# A minibinder along the strand edge of a DinB family protein

The starting design was an 81-residue minibinder that laid its first strand alongside a strand of the target, a DinB family protein from Alphaproteobacteria.

Target sequence: MHADHADGMDHAVPDKDRPAGSALLTEPGQGAFAALSEVVRVLEADPNTNWSRVDLAGLRAHLVDMDRLISDTVVTETELPNGLSASATGDVETTTTLRRMVPAHAAQLAKDDRWRVESLEIDDGMELRVTSEDPAAIARIKGLGFFGLMASQEHHREHHLMMARGEDANVH

Starting binder sequence: DDTVISISFPFRERGEPAFYRVRVWLDARGRIRRVILTIFSRDGDGFSVEREEISERELRRLVRRLPRRARRAFFRYVFRR

Backbone model:
Amino acid sequence: MHADHADGMDHAVPDKDRPAGSALLTEPGQGAFAALSEVVRVLEADPNTNWSRVDLAGLRAHLVDMDRLISDTVVTETELPNGLSASATGDVETTTTLRRMVPAHAAQLAKDDRWRVESLEIDDGMELRVTSEDPAAIARIKGLGFFGLMASQEHHREHHLMMARGEDANVH
Amino acid sequence: DDTVISISFPFRERGEPAFYRVRVWLDARGRIRRVILTIFSRDGDGFSVEREEISERELRRLVRRLPRRARRAFFRYVFRR
């Protein structure tokens, strides 16, 4: 009885095949495999890649940490007039990961003078607050949200490449 | 203007993992004005996004089915007690 949100009369039932699964197949997935594919593509395009030094173990460990955050976190975002406040919470292992990763990413975000970044421990996780006086930055902050800010391409791509090349991405 | 709160969490229905985002607009008195549910899921070797506006009643039905941590966030930030 329900299941019809389709419009479609689905229809035509689906043609059934229903919603066009083909349309859903037109773009590859996002997330960890996209990050890995991009790293592999960069390594293959670089004629100087030293394949005997390539080590994806650090990148794999990092992707497992990100998957844990996506899989186990409840994130509540409150839009502010000048930015965003986000509370990310989870069980004990997820909290441990949040308390390591959120401050580190906040420090990377803070290198950009267009916004102010604060992080704070809360009972079962972390709170992240990002604000700006620049309207374009405010719109970007609200559009990215917690996970977009944590996955910012400007700092994330370089970090993934360092891991893949066997370099430790110790930040400082 | 309205306060906008988004709560995001993993949620599995029928054994299929998905990621939900519920965005809620609250007026100055804390009443719900609008709710948009977005569901992100893996579909084969691809990825799908479904978005729909739902009523407060539909939201309350969803919240009862959520795991405790996600349900608690709704009562703390949206259905304030």
């Amino acid at each position: 009885m329900h299941a019809d949100h389709a419009d479609g009369m689905d229809h035509a039932v689906p043609d059934k095949d229903r919603p066009a699964g083909s349309a859903l197949l037109t773009e590859p997935g996002q997330g960890a495999f996209a990050a890995l594919s991009e790293v592999v593509r960069v390594l293959e395009a670089d004629p100087n890649t030293n394949w005997s030094r390539v080590d994806l173990a650090g990148l794999r460990a990092h992707l497992v940490d990100m998957d844990r955050l996506i899989s186990d976190t409840v994130v509540t975002e409150t839009e502010l007039p000048n930015g965003l406040s986000a509370s990310a919470t989870g069980d004990v292992e997820t909290t441990t990961t949040l308390r390591r990763m959120v401050p580190a990413h906040a420090a990377q975000l803070a290198k950009d003078d267009r916004w102010r970044v604060e992080s704070l421990e809360i009972d079962d996780g972390m709170e992240l607050r990002v604000t700006s006086e620049d309207p374009a930055a405010i719109a970007r902050i609200k559009g990215l949200g917690f996970f977009g800010l944590m996955a910012s391409q400007e700092h994330h791509r370089e970090h993934h490449l360092m891991m893949a090349r066997g370099e430790d991405a110790n930040v400082h | 203007d309205d306060t906008v709160i988004s709560i995001s969490f993993p949620f599995r229905e029928r054994g299929e993992p998905a990621f939900y985002r519920v965005r809620v607009w609250l007026d100055a008195r804390g009443r719900i004005r609008r709710v948009i549910l977005t569901i992100f899921s893996r579909d084969g070797d691809g990825f799908s996004v479904e978005r729909e506006e739902i009523s407060e009643r539909e939201l309350r039905r969803l919240v009862r089915r959520l795991p405790r941590r996600a349900r608690r966030a709704f009562f703390r930030y949206v259905f304030r007690r």

The structures and binding effects described here came from computer models, and none was measured experimentally.

Binder residues V4, S6 and S8 made backbone hydrogen bonds with target residues E79, E77 and V75, respectively. Between and beyond these links, the binder's I7 rested on target T76 and its F9 on target V74. From strand 2, binder R23 formed a salt bridge with target E79. The binder's second helix supplied Y77, which also lay against T76, and R69, which reached the target around G90 and D124.

Each variant carried one swap in the binder and was compared with the parent sequence, the best design up to that point.

## The paired strand and the neighboring helix

P10Y replaced a strand 1 proline that only grazed target S71 and T73. Predicted binding was essentially unchanged. The binder shifted and the tyrosine settled against S71, but contact with this small polar residue apparently offered no net benefit.

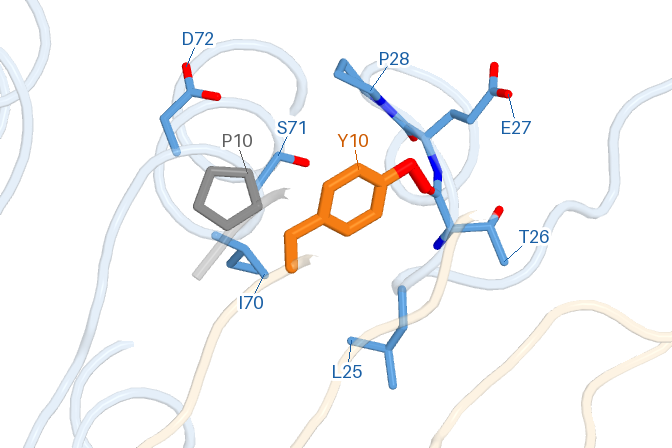
P10Y near target P28, I70, S71 and D72, with the old side chain gray, the new one orange and target residues blue. In every panel, a dashed line is a polar contact in that particular model; the text follows the consensus of the predictions, so the two can differ.

V4P altered a residue that both lay against target E79 and hydrogen-bonded to its backbone. The swap was expected to hurt binding. Proline kept the side-chain contact but lost the hydrogen bond, and in the shifted pose binder I7 left target T76 and binder R69 left target T89 and D124. New contacts from binder S6 and S8 did not compensate. Proline lacks a backbone NH, which probably made it a poor partner for strand pairing.

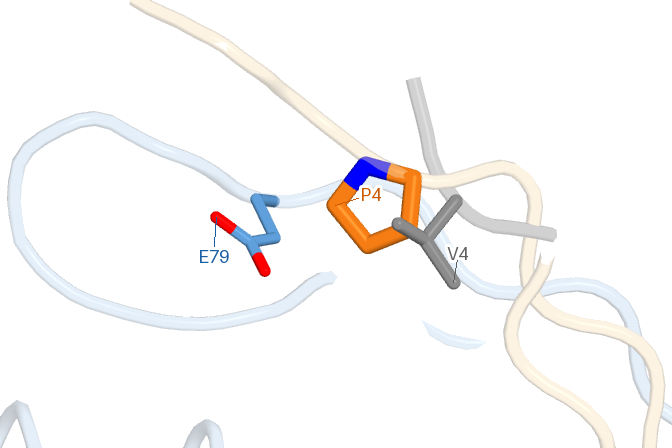
V4P beside target E79.

S8A removed the hydroxyl from the serine paired with target V75. Predicted binding was weaker. The backbone hydrogen bond survived a change in pose, so the contacts did not explain the loss. Alanine's low preference for strands may have contributed.

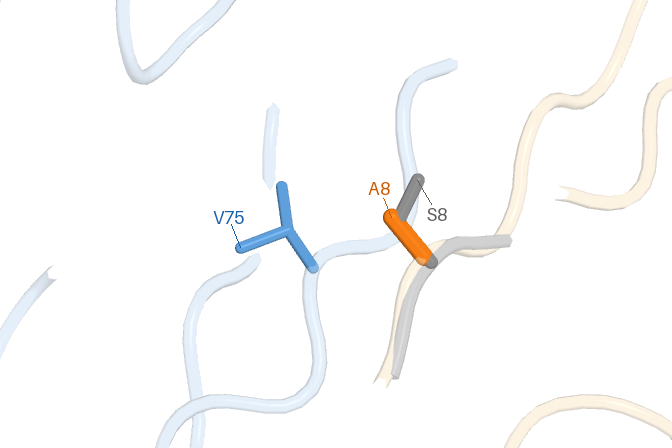
S8A beside target V75, with the old binder laid onto the new pose.

R69L exchanged a helix 2 arginine that lay across target V74, T89 and G90, hydrogen-bonded to the G90 backbone and formed a salt bridge with D124. Predicted binding stayed about the same. Leucine touched only G90 and D91, while the binder moved and its Y77 gained a hydrogen bond to target S87. That gain may have offset the loss, or the arginine's polar links may have been worth little in competition with water.

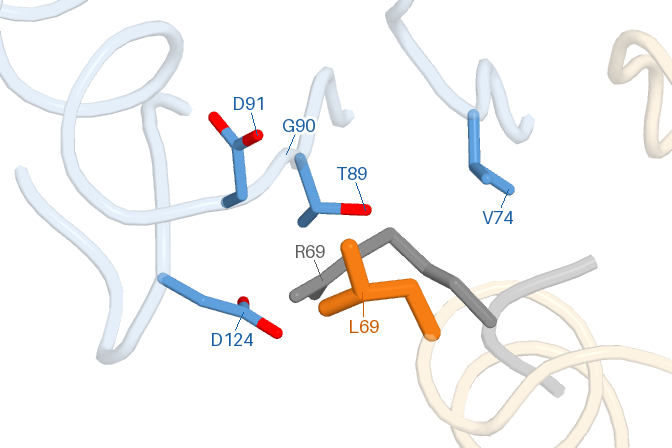
R69L among target V74, T89, G90, D91 and D124.

A73I enlarged a helix 2 alanine that lightly brushed target V74 and T76. The variant was inferior by the score. Isoleucine pressed against V74, but binder R69 lost its contacts with target V74, T89 and D124 while gaining one with D91. Since R69L had been tolerated, those losses were probably not the whole cause, and the branched side chain may have crowded the space between helix and target.

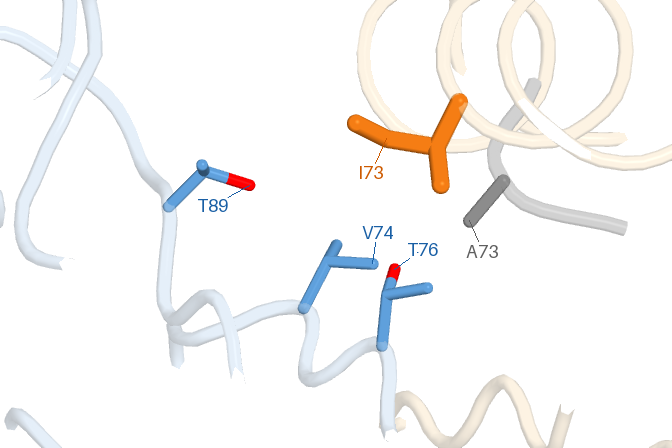
A73I facing target V74, T76 and T89.

## The outer strands and the main contact face

D43V put a hydrophobic side chain in place of a strand 3 aspartate that had no stable contact with the target. Predicted binding was little changed. The pose moved, but valine also found no partner, suggesting that this position lay outside the working interface.

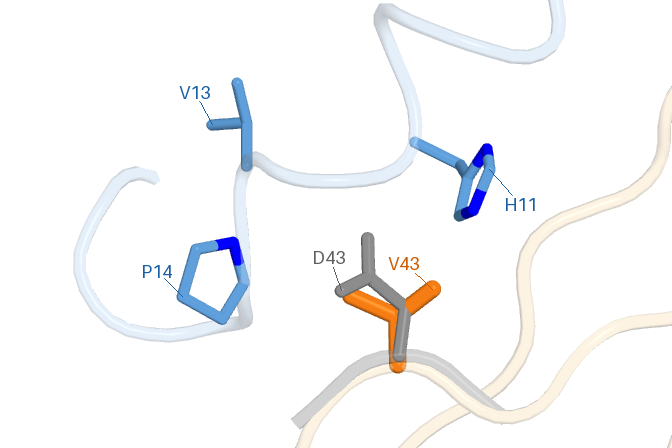
D43V with target H11, V13 and P14, the old binder laid onto the new pose.

S6D introduced a negative charge at the serine whose backbone paired with target E77. This was expected to reduce affinity. The backbone bond persisted, and binder Y77 gained a hydrogen bond to target S87 as the pose adjusted. The aspartate, however, sat close to the E77 carboxylate, making repulsion between like charges the likely cost.

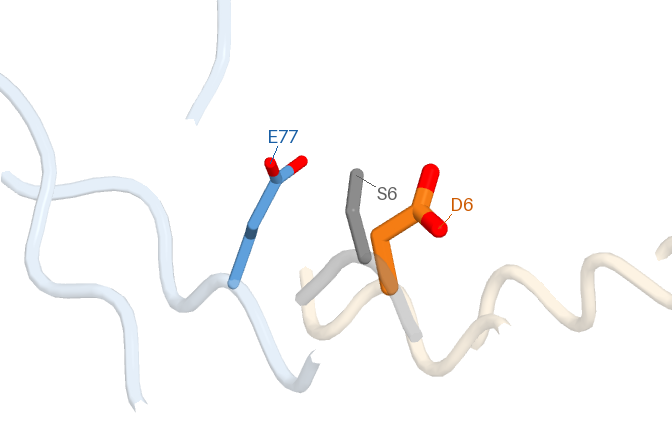
S6D beside target E77.

D43E lengthened the unengaged strand 3 aspartate while keeping its charge. The prediction for binding remained about level. Although the binder shifted, the extra methylene brought no lasting contact with the target.

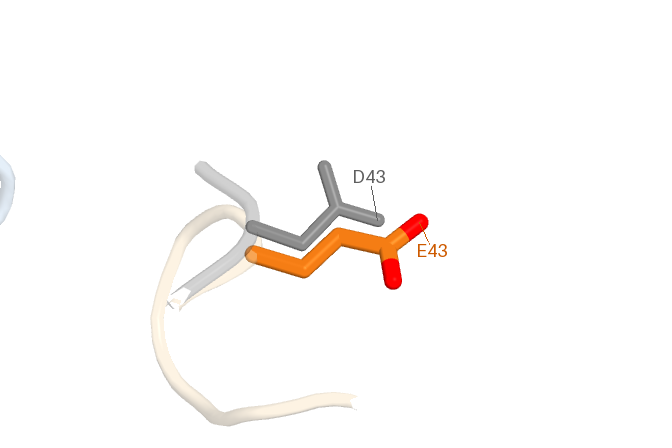
D43E, with the old binder laid onto the new pose and no target residue close enough to draw.

A70R placed a long, charged side chain on helix 2, where alanine had just skimmed target V74. Predicted binding was sharply reduced. The model could no longer place the binder with confidence, so no new contacts could be assigned. Arginine may simply have been too large for a spot where the helix passed close to the target.

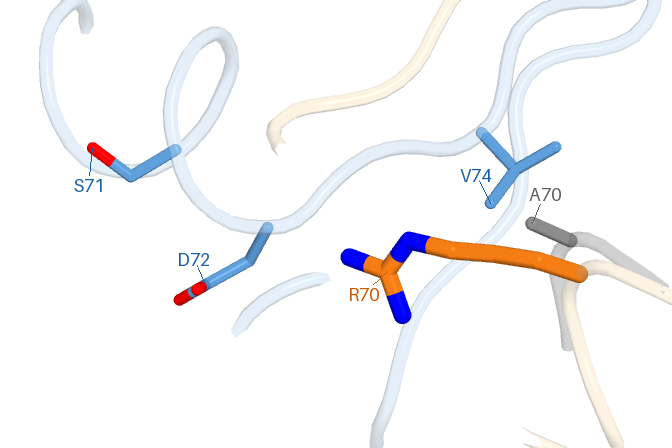
A70R near target S71, D72 and V74, with the variant laid onto the earlier design's pose.

E52Q neutralized a strand 4 glutamate that had no regular partner on the target. The swap was expected neither to help nor to hurt appreciably. Glutamine was equally unengaged, although the altered pose brought binder F47 against target P19. The charge here seemed to matter little.

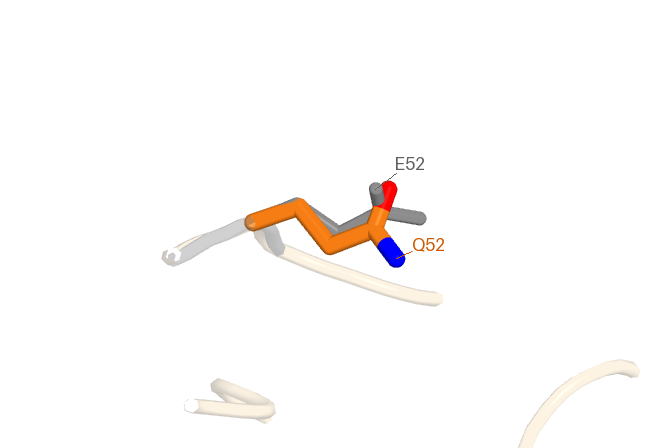
E52Q, with the old binder laid onto the new pose and no target residue within drawing range.

## The strand segment opposite target T76 to T78

I5L moved the branch point of a side chain that made only glancing contact with target T76, E77 and T78. Predicted binding was reduced. Leucine still skimmed E77 and T78, and binder S6 even gained a hydrogen bond to E77, so the contacts offered little explanation. Isoleucine branches at its β-carbon, which favors an extended backbone, and leucine may have supported the strand less well.

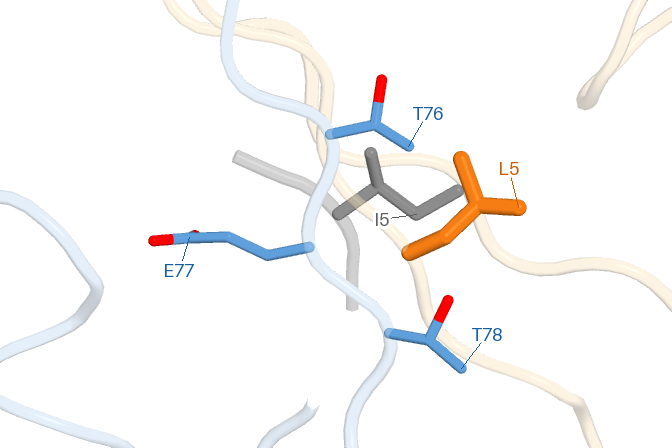
I5L opposite target T76, E77 and T78.

I5S gave the same lightly touching isoleucine a small polar replacement. Predicted binding was much weaker. Serine remained at the fringe of target E77 and T78, while the shifted binder gained a hydrogen bond from S6 to E77 and a contact from P10 to target D72. Both results suggested a structural role for I5: leucine gave up its β-branching, and serine gave up its hydrophobic bulk as well.

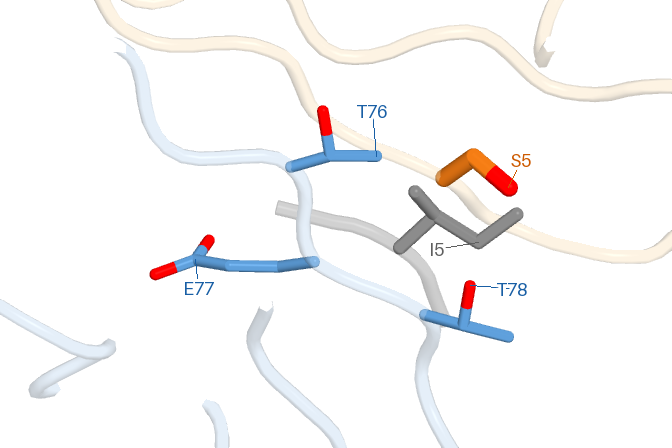
I5S opposite target T76, E77 and T78.

S6T added a methyl group to the serine paired with target E77. Predicted binding was improved, and this variant became the parent sequence. The pose shifted and the backbone hydrogen bond remained, with no new contact at this position to account for the gain. Threonine is β-branched and, unlike aspartate, uncharged, so it may have steadied the strand without repelling E77.

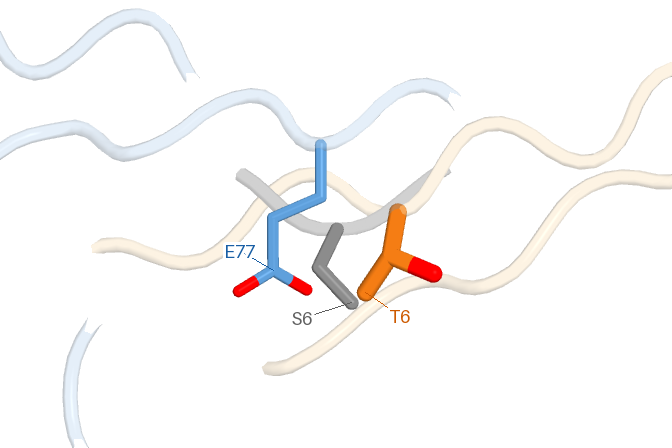
S6T beside target E77.

## Across the binder's sheet

F47T, made in the parent sequence now carrying T6, removed a strand 4 aromatic ring that rested on target A23. Predicted binding was about the same. Threonine only brushed target T26, and binder I5 lost a contact with target T78 as the pose moved. The ring's contact therefore appeared dispensable.

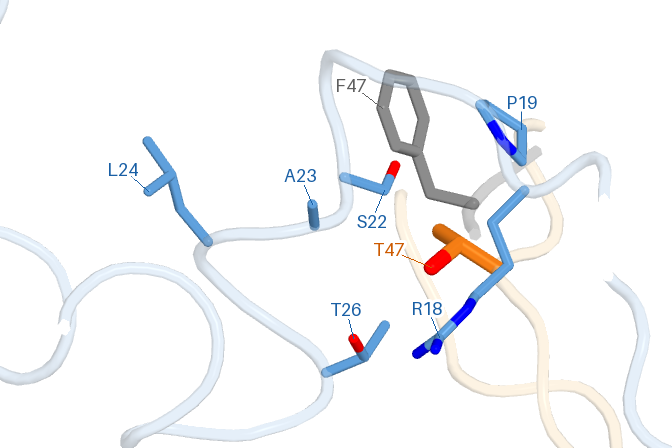
F47T near target P19, S22, A23 and T26.

D43Y tried a large aromatic residue at the strand 3 aspartate, which still had no steady partner. Predicted binding was effectively unchanged. The pose moved, but tyrosine, like valine and glutamate, failed to engage the target. Neither size nor charge seemed to count at this site.

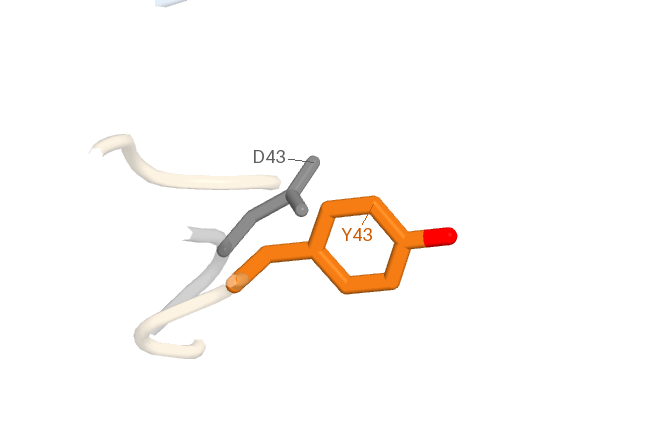
D43Y, with the old binder laid onto the new pose and no target residue near enough to show.

I7V shortened the strand 1 isoleucine that lay against target T76. The variant was comparable to the parent sequence by the score. In a shifted pose, valine made only faint contact with target V74, V75 and T76. It kept the β-branched, hydrophobic character, which may have mattered more than the closer fit.

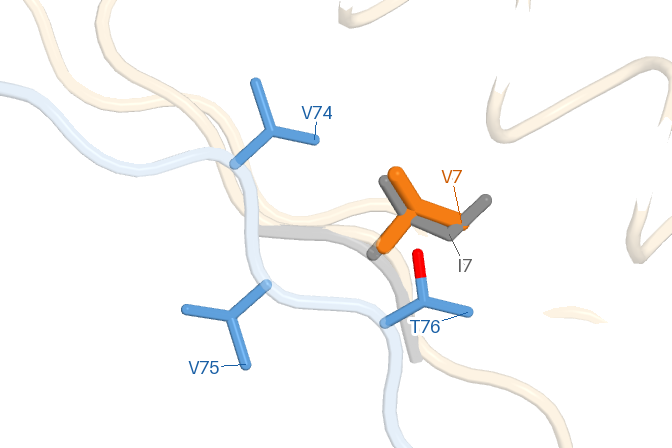
I7V opposite target V74, V75 and T76.

F19R replaced a strand 2 phenylalanine that only just reached target I70 and F147. The swap was expected to enhance affinity and joined S6T in the parent sequence. Arginine lay against both residues and hydrogen-bonded to the backbones of target I70 and T73, with a further bond to T73. As the binder resettled, its F47 met target L25 and its R72 formed a salt bridge with target D124.

Arginine probably suited this site because its long stalk could cover nonpolar surface while its tip donated hydrogen bonds, which phenylalanine cannot do. The more distant contacts may also have helped.

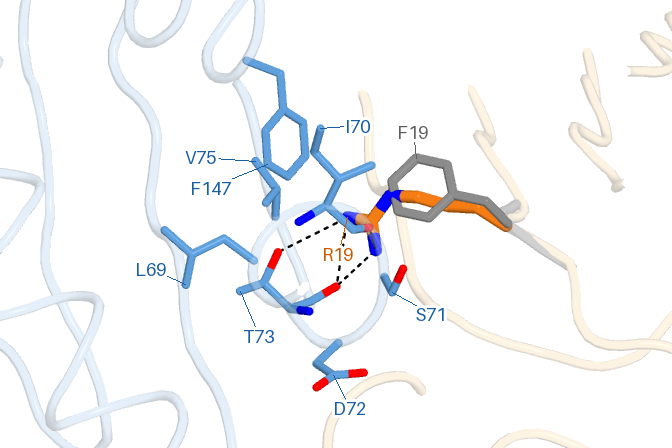
F19R near target I70, T73 and F147, with the old binder laid onto the new pose.

I7V was then tested with both T6 and R19 present, again trimming the side chain that rested on target T76. Predicted binding held roughly steady, and the parent sequence kept isoleucine. Valine again skimmed target V74, V75 and T76, while binder F47 gained a contact with target P19 and binder R72 lost its bridge to D124. The result suggested that this bridge was not essential to the benefit of F19R.

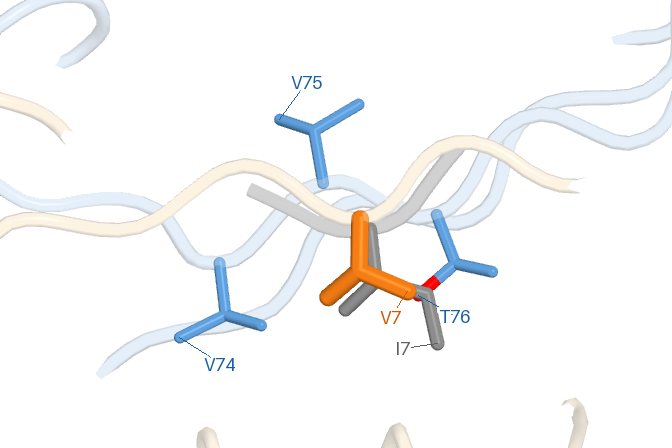
I7V in the R19-containing binder, opposite target V74, V75 and T76.

## The assembled interface

The best design carried S6T and F19R. Its predicted binding was stronger than that of the starting design, and its interface was modelled with confidence.

Final binder sequence: DDTVITISFPFRERGEPARYRVRVWLDARGRIRRVILTIFSRDGDGFSVEREEISERELRRLVRRLPRRARRAFFRYVFRR

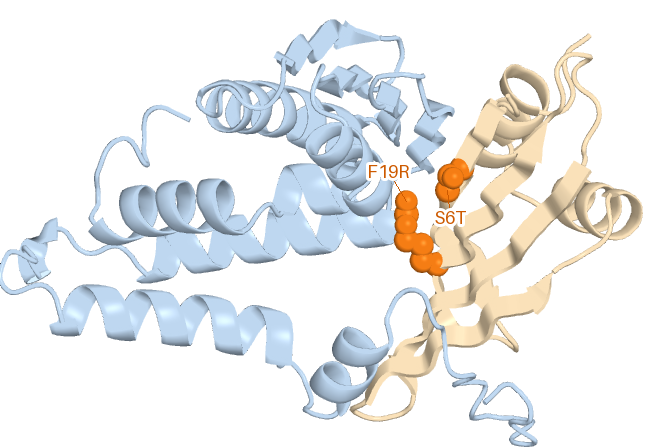
The whole final complex, with the target pale blue, the binder pale orange and side chains that differ from the start as orange spheres.

Against this target, the predictions favored a well-formed strand pairing with V75, E77 and E79 through binder positions 8, 6 and 4. That strand did best with valine rather than proline at 4, isoleucine rather than leucine or serine at 5, threonine at 6 and serine rather than alanine at 8. Isoleucine and valine served about equally at 7. Beside the strand, the models preferred arginine at binder position 19, where it could both cover target I70 and F147 and hydrogen-bond to I70 and T73.

Binder F9, R23 and Y77 remained in contact with target V74, E79 and T76, respectively, but were never varied. Binder positions 10, 43, 47 and 52 tolerated the swaps tried, as did 69 despite its extensive contacts. The predictions argued against breaking the backbone pairing, placing a negative charge next to target E77, or adding bulk at binder positions 70 and 73, where small alanines were favored opposite target V74.